Client: A lysine juts from a helix of my target, a Comamonadaceae LexA repressor DNA-binding domain-containing protein, and faces my nanobody.

Target: MKTITPRQLEVLTFMQAFFKDNDQTPPMALIAKHFGFRSPNAAQYHIDWLLRHGYLERNSLGNLKFSRDKTPQP

Starting nanobody: QVQLVETGGGLVQAGGSLRLSCAASGSTSSIIEMGWFRQAPGKEREFVATILEIGGFTYYADSVKGRFTISRDNGKNMVYLQMHSLKPEDTAIYYCAAASGPRPLYRGEADYWGQGTQVTVSS

Predicted starting complex, target first:
Amino acid sequence: MKTITPRQLEVLTFMQAFFKDNDQTPPMALIAKHFGFRSPNAAQYHIDWLLRHGYLERNSLGNLKFSRDKTPQP
Amino acid sequence: QVQLVETGGGLVQAGGSLRLSCAASGSTSSIIEMGWFRQAPGKEREFVATILEIGGFTYYADSVKGRFTISRDNGKNMVYLQMHSLKPEDTAIYYCAAASGPRPLYRGEADYWGQGTQVTVSS
């Protein structure tokens, strides 16, 4: 798993905070609005990065879900 | 609200190791991220490490990468900072911090702070 970059951590953190409040991941348009991206396609770039490097997954319906159970034990 | 209590600080020789613990209690359901900051005398508080609740993903300050490991205990509101290869410049008060987002903890926008535990590294 590639080390997360500061910008990708910002996107992931926003998505997790949204999920805590709404029980679902935010739509691309909302991500773009929150970060001031020019379009949902710009948000998709960050989502694709997170998917490619294992921070996000898709469920059987194609919807985004967070990857889980990555915590190292002491 | 949320209370954070740090333990495990102390005096250690350079090159030594310590493990800090942070227990979170109270209304913790909105917390998405916990982590550690430190403040040396006469300096600004600086970010050390963070861990996300969902997925357990970690992020470290460059100054501690490879020497410190942040972790959490499954099913408990406990976060740990395992410190190895300690240097005198690691001497500081270490603070546990927690946040509900939306910004990452490394930006310094924590909702809750502990009282801190002293780590002193002698040469």

Consultant: That is the target's Lys20, numbering each chain sequentially rather than by an antibody scheme. However plausible, these structures and binding effects are computed, not measured.

Client: Classify the nanobody with Ile32 to Gln and Gly55 to Tyr as affinity-enhancing, affinity-reducing or neutral.

Consultant: Strongly affinity-reducing, by prediction. In the starting design, our reference, CDR1's Ile32 rests against target Thr13, Gln16, Ala17 and Lys20, while CDR2's Gly55 hydrogen-bonds to the backbone of target Lys70. The variant has no reliable placement; added polarity or crowding could be responsible.

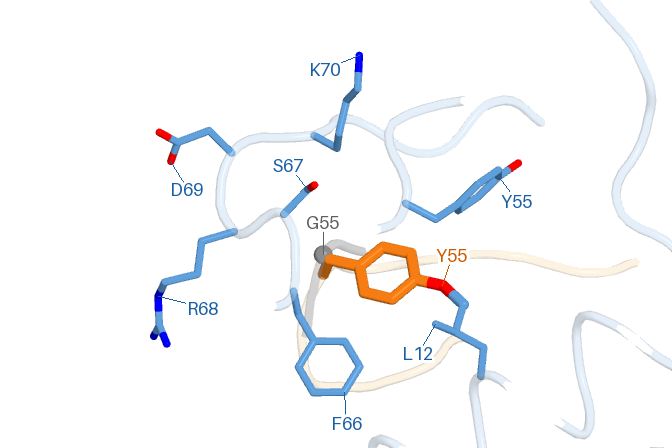
Gly55 to Tyr, with the old side chain gray, the new one orange, and target residues including Ser67 and Lys70 blue. The close-ups each come from a single predicted structure, whose polar contacts are dashed; the text follows the consensus of the predictions, so the two can differ.

Client: Is Tyr59 to Leu with Pro102 to Gly and Tyr106 to Gln likely to gain or lose affinity?

Consultant: A loss is predicted. Leu59 still meets target Leu9, but Gly102 gives up proline's packing against target Phe14 and His34. Gln106 bonds to the backbone of target Pro6, abandoning Leu9 and Glu10. CDR3 probably covers the helix less well.

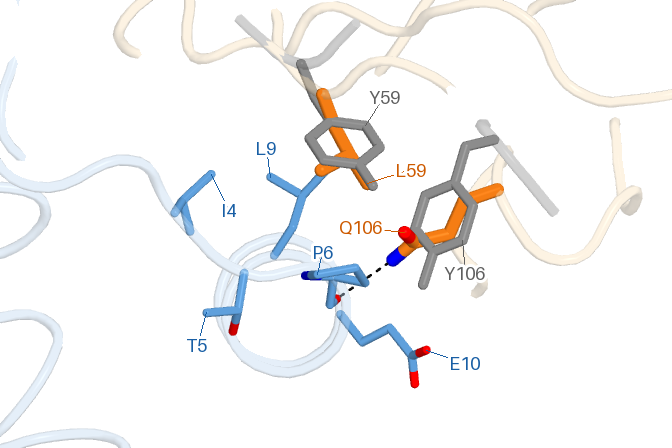
Tyr106 to Gln and Tyr59 to Leu beside target Pro6, Leu9 and Glu10.

Client: Should I expect Ile54 to Gln with Gly55 to His to boost binding?

Consultant: No, expect a steep computed decline. Ile54 nestles among target Gln16, Phe19, Phe66 and Arg68. An amide may suit that partly aromatic pocket poorly, but with no trustworthy complex, His55 is equally suspect.

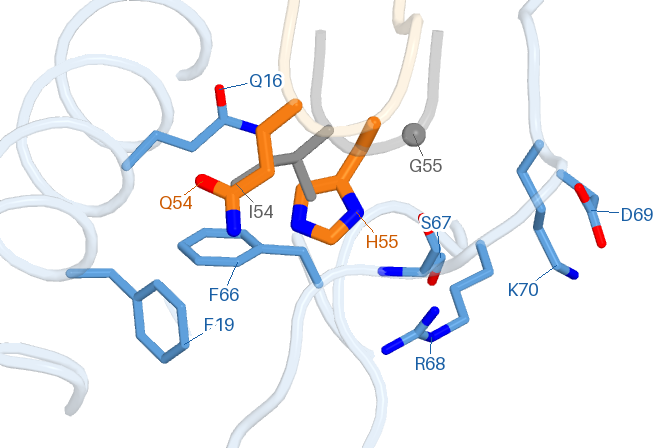
Gly55 to His and Ile54 to Gln near target Gln16, Phe19 and Phe66.

Client: Would Glu53 to Phe, Ile54 to Asn and Phe57 to Leu be a step backward?

Consultant: Yes, predicted binding worsens greatly, and no clear pose emerges. The mutations remove Glu53's salt bridge to target Lys20, make position 54 polar, and take away a ring lying against target Met1, Tyr55, Ser67 and Lys70. Any of these could matter.

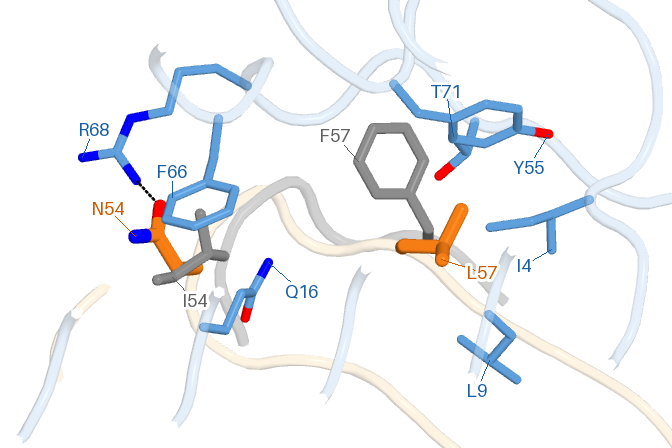
Phe57 to Leu and Ile54 to Asn with target Gln16, Tyr55 and Phe66.

Client: How would you classify Thr58 to Tyr with Arg103 to Phe?

Consultant: Affinity-reducing in the model. The original residues only graze target Ile4 and Thr13, whereas Tyr58 reaches target Thr71 and Phe103 meets target His34. These added contacts don't explain the loss.

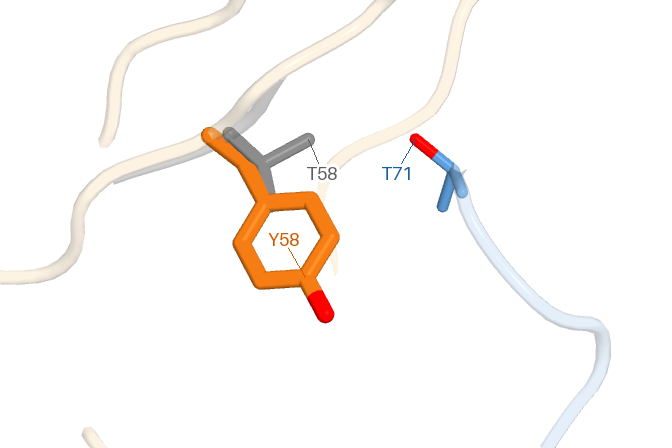
Thr58 to Tyr beside target Thr71.

Client: Assess Ile54 to Val, Tyr59 to Ile and Pro104 to Ser: gain or loss?

Consultant: A large predicted loss, with the placement uncertain. In the reference, Tyr59 touches target Leu9, and Pro104 covers target Leu9, Glu10 and Thr13. Serine may loosen CDR3, while the smaller residues at 54 and 59 may leave gaps.

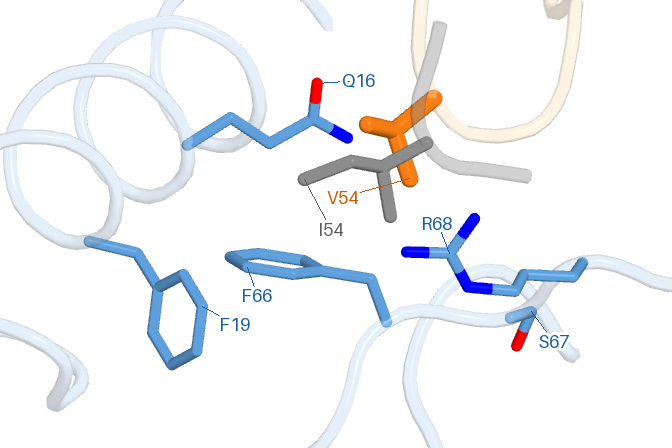
Ile54 to Val among target Gln16, Phe19 and Phe66.

Client: Should Ile54 to Val with Gly101 to Phe boost binding?

Consultant: No, a sharp decline is expected, again without a dependable pose. Gly101 skims target Ala17, where a ring might not fit. Valine is shared with the previous design, hinting that isoleucine's extra carbon matters, though neither design isolates it.

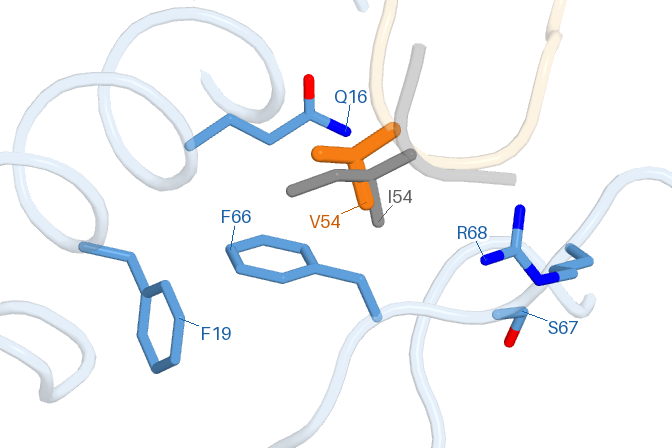
Ile54 to Val with target Phe66, Ser67 and Arg68.

Client: Would Ile32 to Thr with Pro102 to Leu set the binder back?

Consultant: Yes, modelled binding worsens severely, and the complex is unresolved. Threonine offers less nonpolar surface around target Ala17, and leucine replaces a rigid ring against target Phe14 and His34. Both packing and loop shape may suffer.

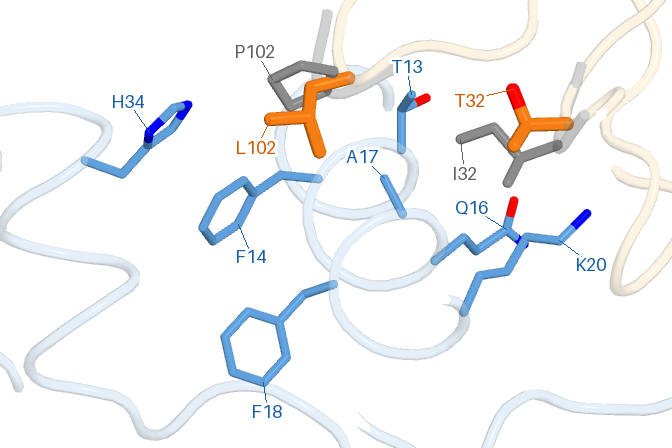
Pro102 to Leu and Ile32 to Thr near target Phe14, Ala17 and His34.

Client: Classify Ile31 to Asp with Glu33 to Asp.

Consultant: Predicted to be affinity-reducing. Position 31 goes from brushing target Lys20 to a backbone hydrogen bond with it, and position 33 stays marginal. However, Ser29 loses its own bond to that lysine, and Ile32 leaves target Gln16 and Ala17, which may outweigh new CDR2 contacts.

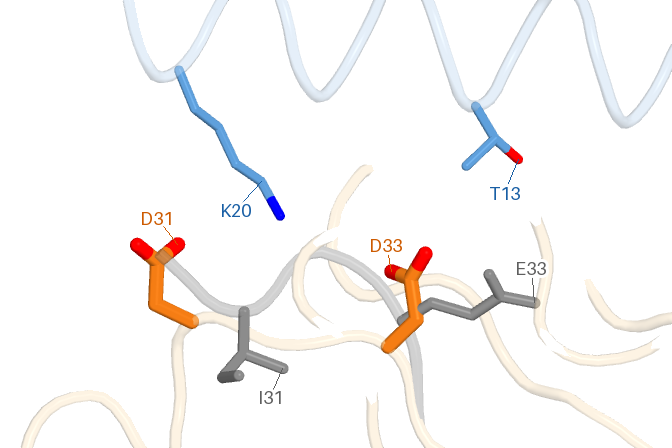
Ile31 to Asp and Glu33 to Asp beside target Thr13 and Lys20.

Client: Is Ile31 to Trp with Arg107 to His likely to gain or lose affinity?

Consultant: A gain is predicted, and this design becomes the reference. Arg107's salt bridge to target Glu10 gives way to a histidine that both hydrogen-bonds to and lies against the glutamate. Trp31, like isoleucine, hardly reaches target Lys20. That suggests histidine's compact fit helps, despite some lost CDR3 packing, but the mutations aren't separated.

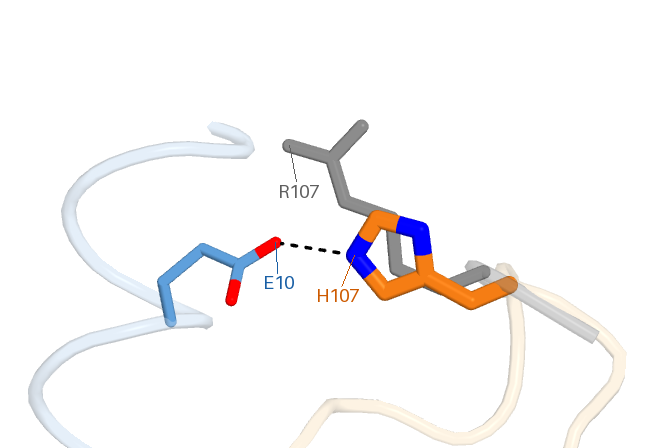
Arg107 to His beside target Glu10.

Client: Should I expect a boost from Trp31 to Ile, Ile32 to Leu and Tyr106 to His?

Consultant: No, expect a large drop, with no convincing modelled complex. Leucine branches differently from Ile32 and may fit the helix poorly, while histidine offers target Leu9 less hydrophobic surface. Undoing Trp31 could also contribute.

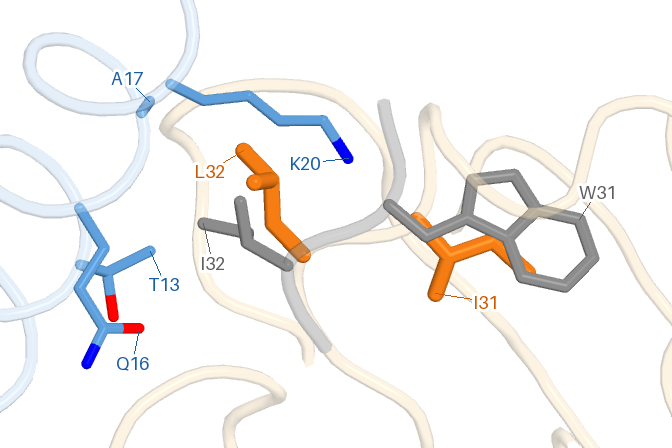
Ile32 to Leu and Trp31 to Ile near target Gln16, Ala17 and Lys20.

Client: Would Tyr59 to Trp with Arg103 to Ser be a step backward?

Consultant: Yes, a long one in predicted binding. Yet Trp59 keeps the contact with target Leu9, Ser103 grazes target Thr13 as arginine does, and Tyr106 regains target Pro6. The contacts leave this result unexplained.

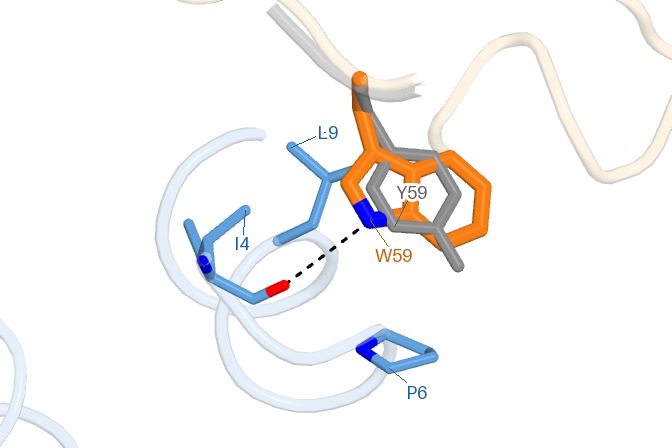
Tyr59 to Trp with target Ile4, Pro6 and Leu9.

Client: How do you classify Ser29 to Asn, Phe57 to Asp and Tyr106 to Gln?

Consultant: Strongly affinity-reducing, as computed, with no secure placement. Ser29 has a backbone hydrogen bond with target Lys20, which asparagine might preserve. Replacing the rings against target Tyr55 and Leu9 with polar groups seems costlier, since those groups resist leaving water.

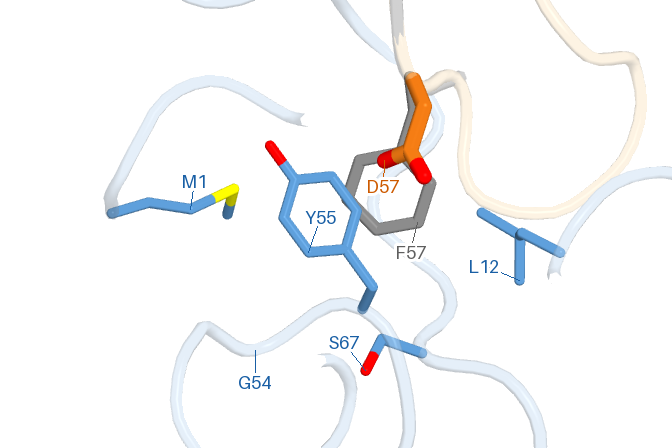
Phe57 to Asp, laid onto the earlier design's pose, near target Met1, Tyr55 and Ser67.

Client: Assess Glu53 to Asp, Gly101 to Met and Tyr106 to Phe.

Consultant: Expected to lose affinity. Asp53 keeps the salt bridge to target Lys20, and Met101 only skims target Thr13. Phe106 adds target Pro6 but loses the hydrogen bond to Glu10. The contacts single out no culprit.

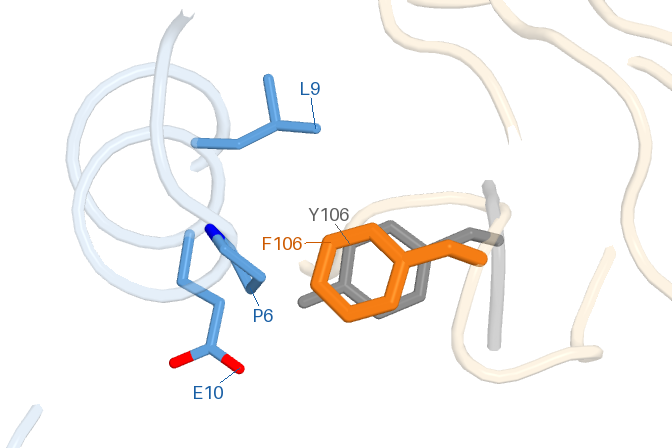
Tyr106 to Phe beside target Pro6, Leu9 and Glu10.

Client: Should Gly55 to Phe, Pro104 to Ala and Tyr106 to Phe boost binding?

Consultant: No, a steep decline is predicted, without a credible pose. Gly55 runs lightly along target Ser67 through Lys70, where a ring may crowd the loop or strain CDR2. Alanine also sacrifices Pro104's rigidity against the helix.

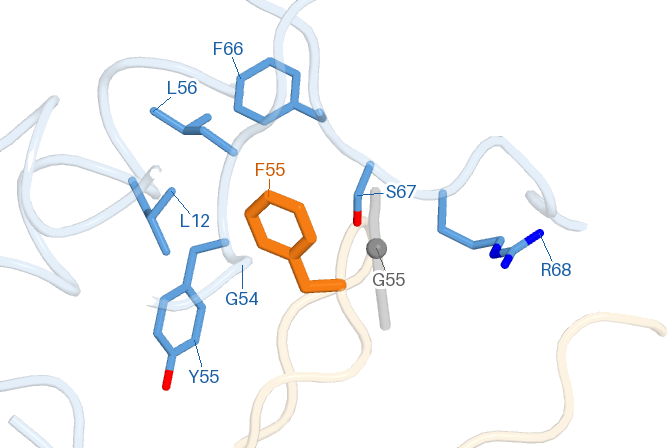
Gly55 to Phe near target Tyr55, Phe66 and Ser67.

Client: Would Glu33 to Gln, Leu52 to Tyr and Tyr106 to Phe be a step backward?

Consultant: No, a predicted step forward, and all three join the reference. Where Leu52 touches target Leu12, Tyr52 lies against target Leu9 and Thr13 and hydrogen-bonds to the threonine. Phe106 spreads over target Pro6, Leu9 and Glu10, while Gln33 remains peripheral. Framework Arg72 also gains a salt bridge to target Asp69.

Tyr52 is a plausible contributor, with a ring for the leucine and a hydroxyl for the threonine, but it isn't isolated. Phe106 also appears in losing designs, so its own effect is uncertain.

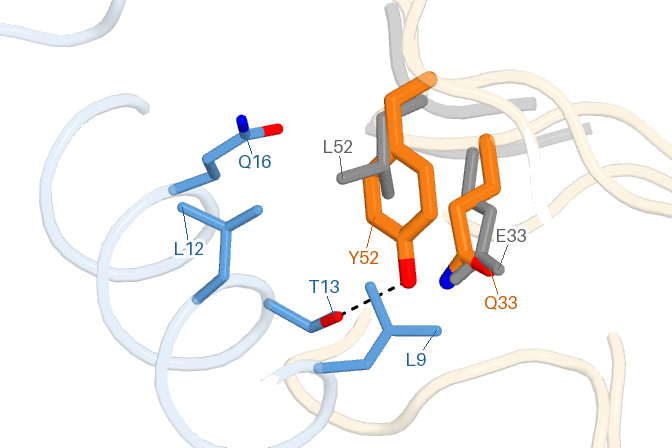
Leu52 to Tyr and Glu33 to Gln with target Leu9, Leu12 and Thr13.

Client: Classify Tyr52 to Ser, Gly55 to Leu and Tyr59 to Arg.

Consultant: Strongly affinity-reducing in the prediction, with the pose in doubt. Serine lacks Tyr52's reach, leucine adds bulk beside the target's loop, and arginine brings charge where Tyr59 meets target Ile4 and Leu9. Each could disrupt the fit.

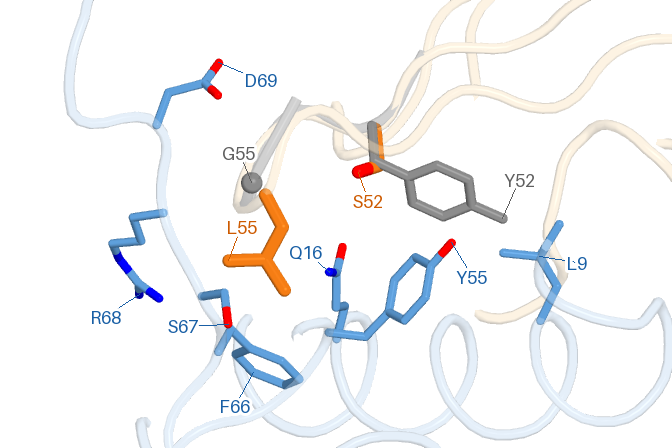
Gly55 to Leu and Tyr52 to Ser, laid onto the earlier design's pose, near target Leu9, Gln16 and Ser67.

Client: Which design comes out best overall?

Consultant: The one carrying Ile31 to Trp, Glu33 to Gln, Leu52 to Tyr, Tyr106 to Phe and Arg107 to His. Its predicted binding is far better than the starting design's, with moderate confidence in the interface.

Final nanobody: QVQLVETGGGLVQAGGSLRLSCAASGSTSSWIQMGWFRQAPGKEREFVATIYEIGGFTYYADSVKGRFTISRDNGKNMVYLQMHSLKPEDTAIYYCAAASGPRPLFHGEADYWGQGTQVTVSS

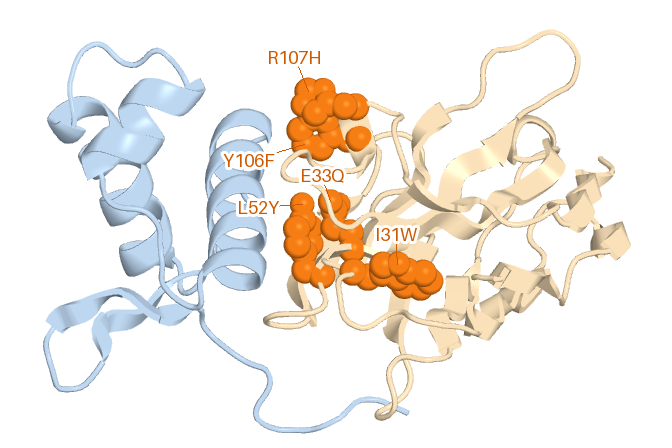
The final complex, with the target pale blue, the binder pale orange and the mutated side chains as orange spheres.

Client: What does this target want from a binder?

Consultant: The predictions favor close nonpolar packing along the target helix from Pro6 to Lys20, supplied by binder Ile32, Pro102, Pro104 and aromatic rings at 52, 59 and 106. Polar partners complete it: Tyr52 for target Thr13, His107 for target Glu10, Ser29 for target Lys20 and Arg72 for target Asp69. They also favor keeping Ile54 against target Gln16 and Phe66, Phe57 against target Tyr55, and glycine at binder position 55.

They disfavor bulk at that glycine, replacing either proline, and even conservative swaps at Ile32 or Ile54. Extra contacts alone guarantee nothing, and because every design combines mutations, these preferences remain inferences.